# Minibinder design against a DUF2384 domain-containing protein from Hyphomicrobiales

Target sequence: MKTLLNRLSIATGIGDNAPDEPGARVGYRLARMSKAARQRAEALRRIAIEDLGSSERADRWLSERVPFLGHRRPIDMMHTRKGTAAVEHTLFNMRHGIYS

Starting binder: MTKEEALEIFERVMGGTIAFEVYKERLLKATSEAEKEVVIDGMKFYAEIQAPNEELRRLAERL

Co-folded model of the target and the binder:
């Protein structure tokens, strides 16, 4: 149990020194991703900017805990391909109505 | 896979929906491989969930 919980904490970035300010948190996480993961995350961030209307709104959303994502912060799960897809799906549903 | 191949598959599963039109526009205007990959991954995720039957769900898995 302790080992699994530790792995989940590490994977989600809980307990990290990530900044509280949304733009800084997003930058902090992006800088620690592999090149491929960062390129995907940056592409999704651009989509979020378009959907939410500004970089400030996008970074705020990416940094907030989202109930649909198990109360995880989107930016904390965008280091994986599956996490990025889950975040994109959540953003899509929020922006375009739930089921179209 | 090419944009055209991805759109052909996605249209067969999701054609006629708002989701299809949104993802089509995003894919066609994608300018980097990373952006294309993010969009196609989103199409796959959506199509696998929304497919109306098992045949179309299996088709979506090809994305």
């Amino acid at each position: 149990m302790k080992t699994l919980l530790n792995r989940l904490s590490i994977a989600t970035g809980i307990g990290d020194n990530a900044p509280d300010e949304p733009g800084a948190r997003v930058g902090y996480r992006l800088a620690r991703m592999s090149k491929a993961a960062r390129q995907r995350a940056e592409a999704l961030r651009r989509i979020a900017i378009e959907d939410l209307g500004s970089s400030e709104r996008a970074d705020r959303w990416l940094s907030e805990r989202v109930p649909f994502l198990g109360h995880r912060r989107p930016i904390d799960m965008m280091h994986t391909r599956k996490g990025t897809a889950a975040v994109e799906h959540t953003l899509f549903n929020m922006r375009h109505g739930i089921y179209s | 896979m090419t944009k055209e191949e991805a759109l052909e598959i996605f249209e067969r599963v999701m054609g006629g929906t708002i989701a299809f039109e949104v993802y089509k526009e995003r894919l066609l205007k994608a300018t980097s491989e990373a952006e294309k990959e993010v969009v196609i991954d989103g199409m796959k995720f959506y199509a696998e969930i929304q497919a109306p039957n098992e045949e179309l769900r299996r088709l979506a898995e090809r994305l």

All structures and binding outcomes described here were computed, and none was measured.

## Design 1: I18->R and E37->D

The predicted effect of I18->R together with E37->D was favorable for binding. Position 18, in the binder's second helix, had no persistent contact with the target as either isoleucine or arginine. In the third helix, E37 had rested against target R40 and R81 and formed a salt bridge with R81, whereas the shorter aspartate only grazed R81.

These contacts did not explain the gain, and neither mutation could be credited separately. Both were carried forward in the new running best.

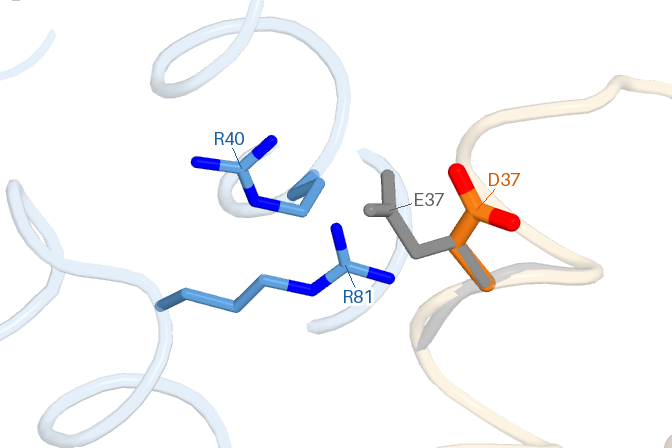
E37->D near target R40 and R81, with the old side chain in gray, the new one in orange and target residues in blue. Each close-up shows one of several predicted models, with close polar atoms joined by dashes; only those that persist from model to model count as bonds in the text.

## Design 2: V22->L

For this binder, V22->L was predicted to help binding. Both valine and leucine at this second-helix position lay against target F92 and H96. Around the leucine, binder R18 gained a hydrogen bond to the backbone of target H96, binder R26 met target F92, and binder E35 formed a salt bridge with target R46. Binder A19 and A34 lost touch with target F92 and Q39, respectively.

Leucine is larger than valine and better suited to a helix, so it may have fitted the two target rings more snugly. L22 became part of the running best.

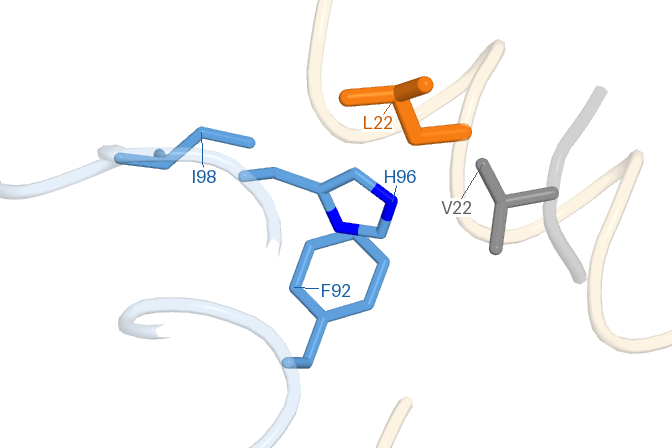
V22->L beside target F92, H96 and I98.

## Design 3: G42->R

G42->R left the design a far weaker binder in the prediction. G42, in the third helix, had only brushed target A85 and E88. With arginine there, the binder could not be placed reliably on the target.

Glycine has no side chain and lets helices approach closely. A long arginine probably had no room, even with an acidic target residue nearby. G42 was retained.

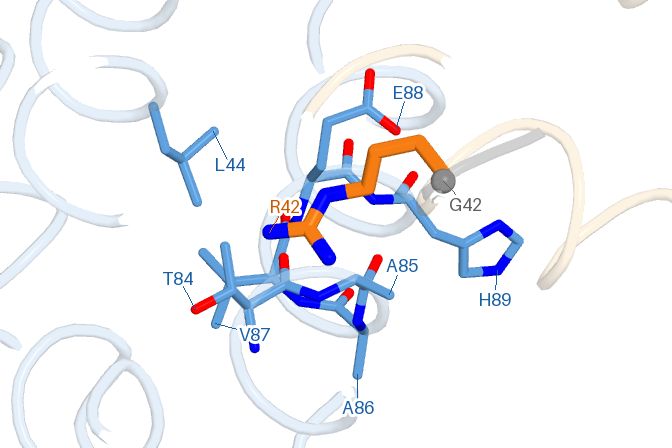
G42->R laid onto the earlier design's pose, with target residues including T84, A85, E88 and H89.

## Design 4: G42->Q

The G42->Q variant was built from the running best and was predicted to be much the weaker binder. The glycine's light contact with target A85 and E88 again gave way to a complex with no dependable arrangement.

Since glutamine is uncharged, arginine's charge could not account for both results. Crowding was the simpler inference, and the glycine stayed.

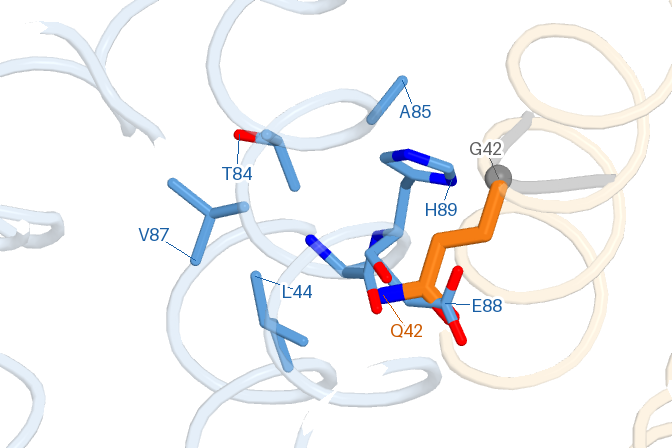
G42->Q laid onto the earlier design's pose, with target residues including L44, A85 and E88.

## Design 5: L22->Y

Modeling suggested that, upon L22->Y, the binder lost affinity for the target. Tyrosine kept leucine's contacts with target F92 and H96 and also reached target D51, forming a hydrogen bond. Binder A19 and A34 regained their original contacts. However, binder Y23 lost its hydrogen bond to target E88 and its contact with F92, and binder R18 let go of the target H96 backbone.

The larger ring seemed to gain its hydrogen bond at the expense of its neighbors' fit. The running best kept L22.

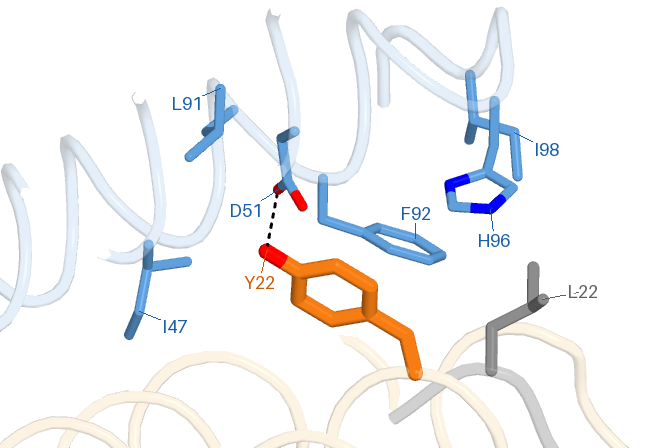
L22->Y with target residues including D51, F92 and H96.

## Design 6: R26->Q

The computed effect of R26->Q was strongly unfavorable for binding. From the second helix, R26 had formed salt bridges with target D51 and E88 and leaned against F92. The glutamine variant had no trustworthy docked position.

Glutamine can form hydrogen bonds, but it is shorter and lacks the positive charge that complements these acidic residues. This suggested that R26 anchored the binder, and it was retained.

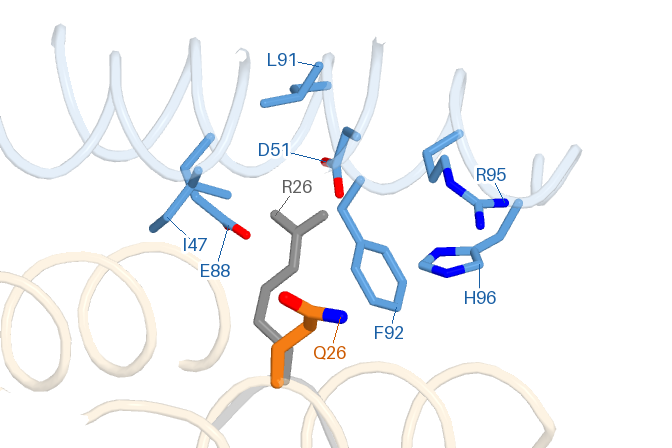
R26->Q laid onto the earlier design's pose, with target residues including D51, E88 and F92.

## Design 7: F45->V

For this binder, F45->V was expected to improve binding. F45, in the third helix, had covered target A85, A86 and H89, and valine kept A85 and H89. Binder A34 regained contact with target Q39, while binder E35 shifted from target A43 to I47.

Position 45 lies about a helical turn from G42, so a smaller hydrophobic side chain may have let this closely fitted stretch settle more comfortably. V45 joined the running best.

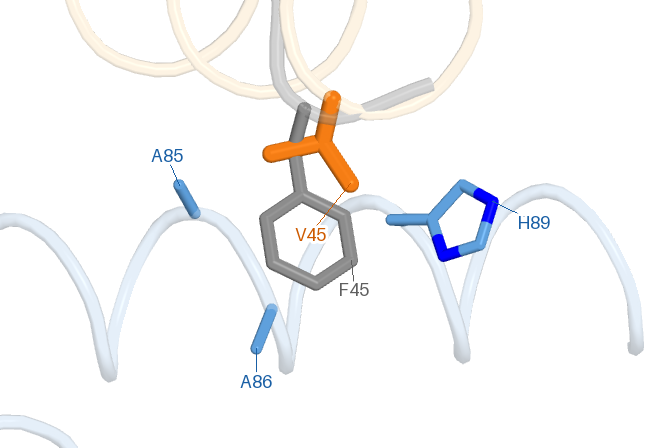
F45->V facing target A85, A86 and H89.

## Design 8: Y46->W

Y46->W left the design a weaker predicted binder. Binder Y46, in the third helix, had sat against target H89 and F92. Tryptophan kept those contacts, added a hydrogen bond to H89 and reached target I98, but binder V45 lost contact with target A85.

The bulkier ring may have nudged the helix out of place, outweighing its added interactions. Y46 stayed.

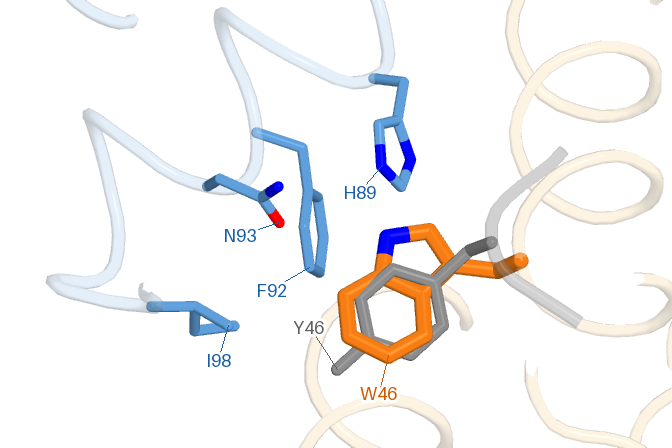
Y46->W among target H89, F92, N93 and I98.

## Design 9: R26->F and Y46->K

Built from the running best, the variant with R26->F and Y46->K was modeled as by far the weaker binder. F26 kept arginine's contact with target I47 and touched F92, but could not form the salt bridges to D51 and E88. Binder K46 remained against target H89, gave up F92, touched I98, and hydrogen-bonded to N93 and the I98 backbone.

Binder Y23 also came away from target E88, and binder V38 from T84. New contacts from binder A19, V38 and I49 to target I98, A43 and H89, respectively, evidently did not compensate. Losing the charge at position 26 was a plausible cause, in line with R26->Q, but the two mutations could not be separated. Neither was kept.

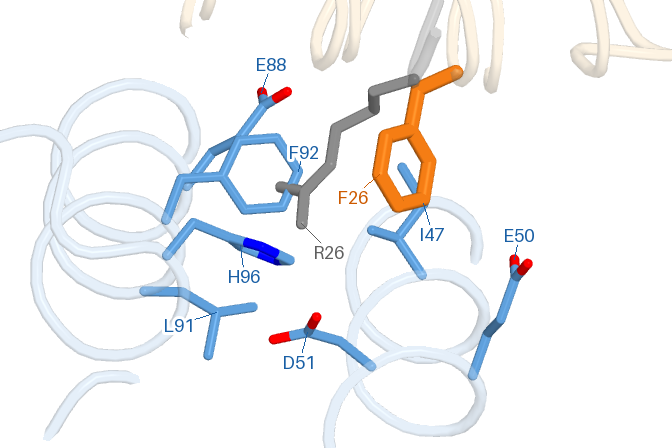
R26->F with target residues including I47, D51, E88 and F92.

## Design 10: L22->I

Modeling suggested that the binder roughly retained its affinity upon L22->I. Isoleucine met the same target residues, F92 and H96. Binder A19, A34 and D37 gained contacts with target F92, R40 and R81, respectively. Binder R26 and E35 lost target I47, and binder R18 lost its backbone hydrogen bond to target H96.

An aliphatic side chain of leucine's size appeared to suffice with either branching pattern, and the R18 hydrogen bond looked dispensable. L22 remained in the running best.

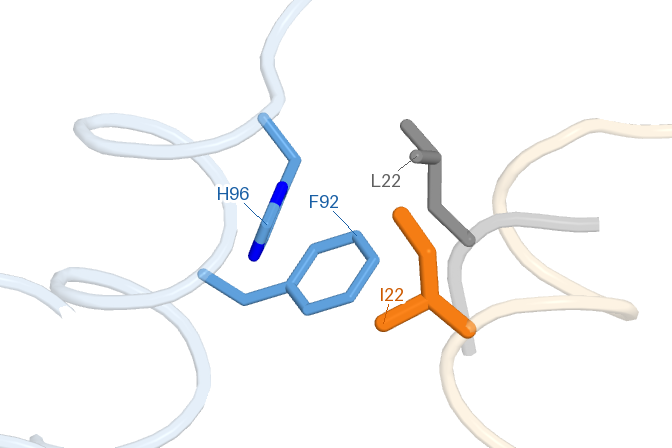
L22->I against target F92 and H96.

## Design 11: K29->E

The predicted effect of K29->E was about neutral for binding. K29, in the second helix, had formed a salt bridge with target E50, while glutamate made no lasting contact with the target.

Even charge reversal was tolerated, perhaps because water competed for the salt bridge and the flexible glutamate could turn away. The mutation was not carried forward.

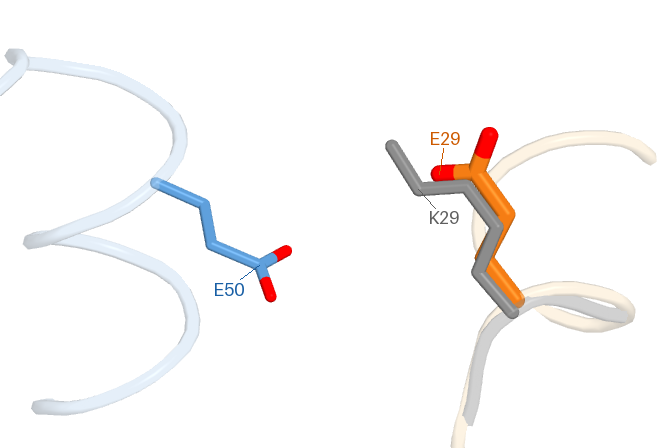
K29->E near target E50.

## Design 12: L22->Y and Y46->F

For this binder, L22->Y with Y46->F was predicted to hinder binding severely. Y22 again hydrogen-bonded to target D51 while touching F92 and H96, and binder F46 kept tyrosine's contacts with target H89 and F92. Binder R26 exchanged its salt bridge with target E88 for one with E50. Binder E35 and V38 lost target I47 and T84, respectively.

Tyrosine at position 22 may have diverted the nearby R26. L22->Y alone had been unfavorable too, but in a binder that still had F45, so the steeper drop could not be assigned to Y46->F. Neither mutation was adopted.

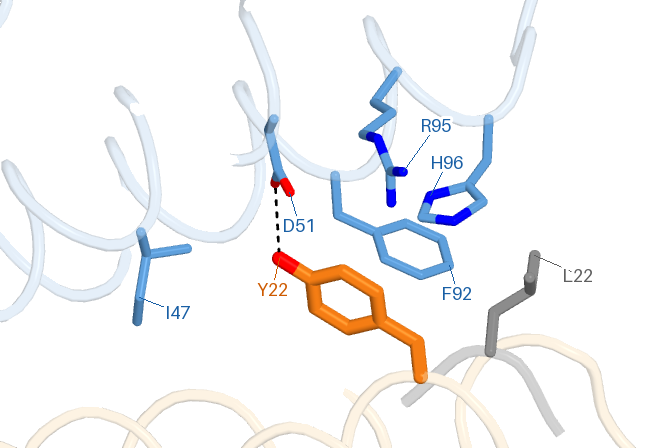
L22->Y with target residues including D51, F92, R95 and H96.

## Design 13: G42->L

G42->L left the design a much weaker binder, according to the model. Where glycine had skimmed target A85 and E88, leucine yielded no credible binding arrangement.

Charged, polar and hydrophobic replacements had now fared alike, pointing to a lack of space. G42 was kept.

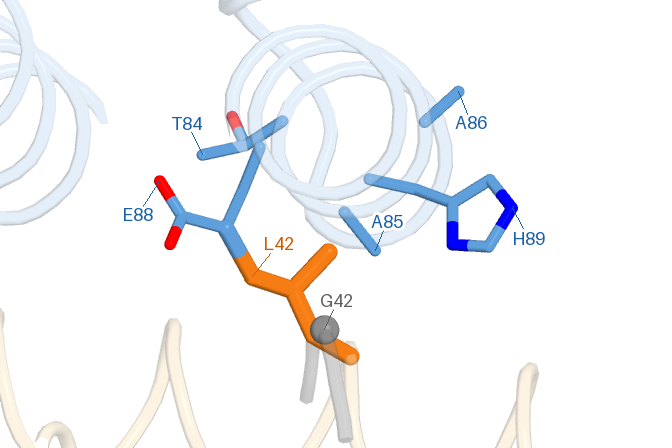
G42->L with target residues including A85, E88 and H89.

## Design 14: E35->R

The E35->R variant, made from the running best, was predicted to bind neither clearly more strongly nor more weakly. At this third-helix position, arginine preserved glutamate's contact with target I47 and added a salt bridge to target E50.

As with K29->E, pairing with E50 seemed to matter little. The running best kept E35.

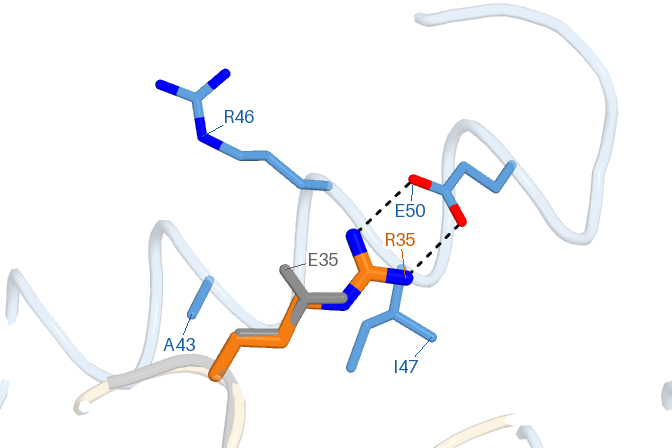
E35->R beside target A43, R46, I47 and E50.

## Design 15: V38->L

Modeling suggested that the binder lost a great deal of affinity upon V38->L. V38, in the third helix, had nestled among target R40, L44, T84 and E88. Leucine kept only L44 and picked up A43. Binder E35 moved from target I47 to A43, and binder A19 gained target F92. Farther along the third helix, binder V45 and Y46 lost target A85 and H89, respectively.

The leucine was probably too long for the valine's niche and displaced the helix. V38 was retained.

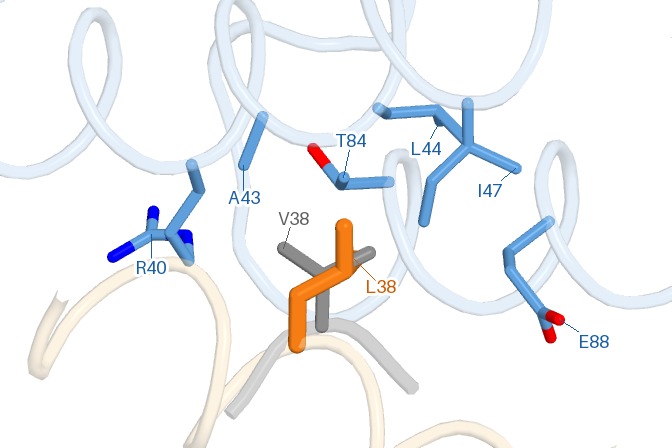
V38->L among target residues including R40, A43, L44, T84 and E88.

## Design 16: I49->L

The computed effect of I49->L was essentially neutral for binding. Both residues, in the third helix, made only glancing contact with target H89, so the side chain's shape probably mattered little. I49 stayed.

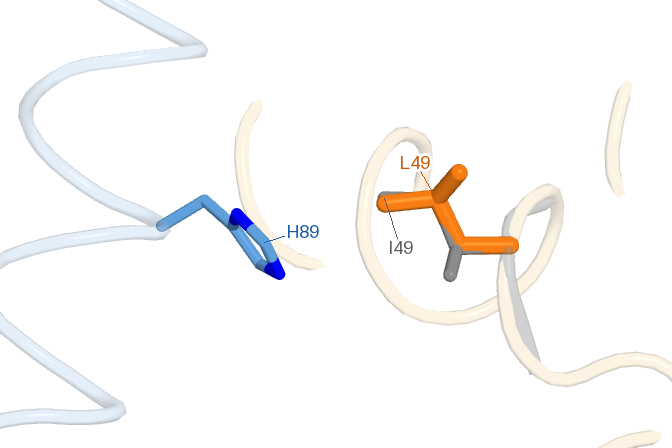
I49->L near target H89.

## Overall best design

The best design came from design 7 and carried I18->R, V22->L, E37->D and F45->V. It was predicted to bind far better than the starting binder, with a confidently modeled interface.

Final sequence: MTKEEALEIFERVMGGTRAFELYKERLLKATSEAEKDVVIDGMKVYAEIQAPNEELRRLAERL

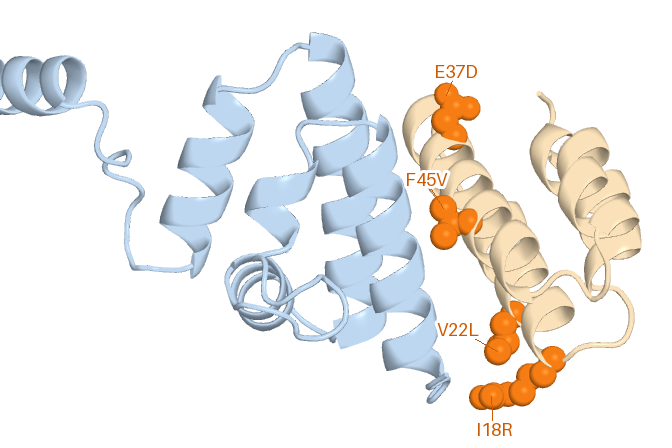
The final complex, with the target in pale blue, the binder in pale orange and the side chains changed from the start as orange spheres.

## What the target wants from a binder

On the binder's second helix, the predictions favored arginine at position 26, bridging target D51 and E88, and leucine or isoleucine at position 22, against target F92 and H96. Binder Y23 also engaged target E88 and F92, though it was never mutated.

On the third helix, they favored a close fit from small residues: valine at 38 among target R40, L44, T84 and E88, glycine at 42 over A85 and E88, and valine at 45 against A85 and H89. Tyrosine was preferred to tryptophan at 46, beside target H89 and F92. Binder D41 formed a salt bridge with target R81, but its importance was untested. Positions 29, 35 and 49 tolerated the mutations tried, and salt bridges to target E50 offered no clear predicted benefit.

The predictions argued most strongly against long side chains at binder position 42, leucine at 38 and loss of the arginine at 26. They also disfavored tyrosine at 22 and tryptophan at 46, where a larger ring gained a hydrogen bond while neighboring residues lost their contacts.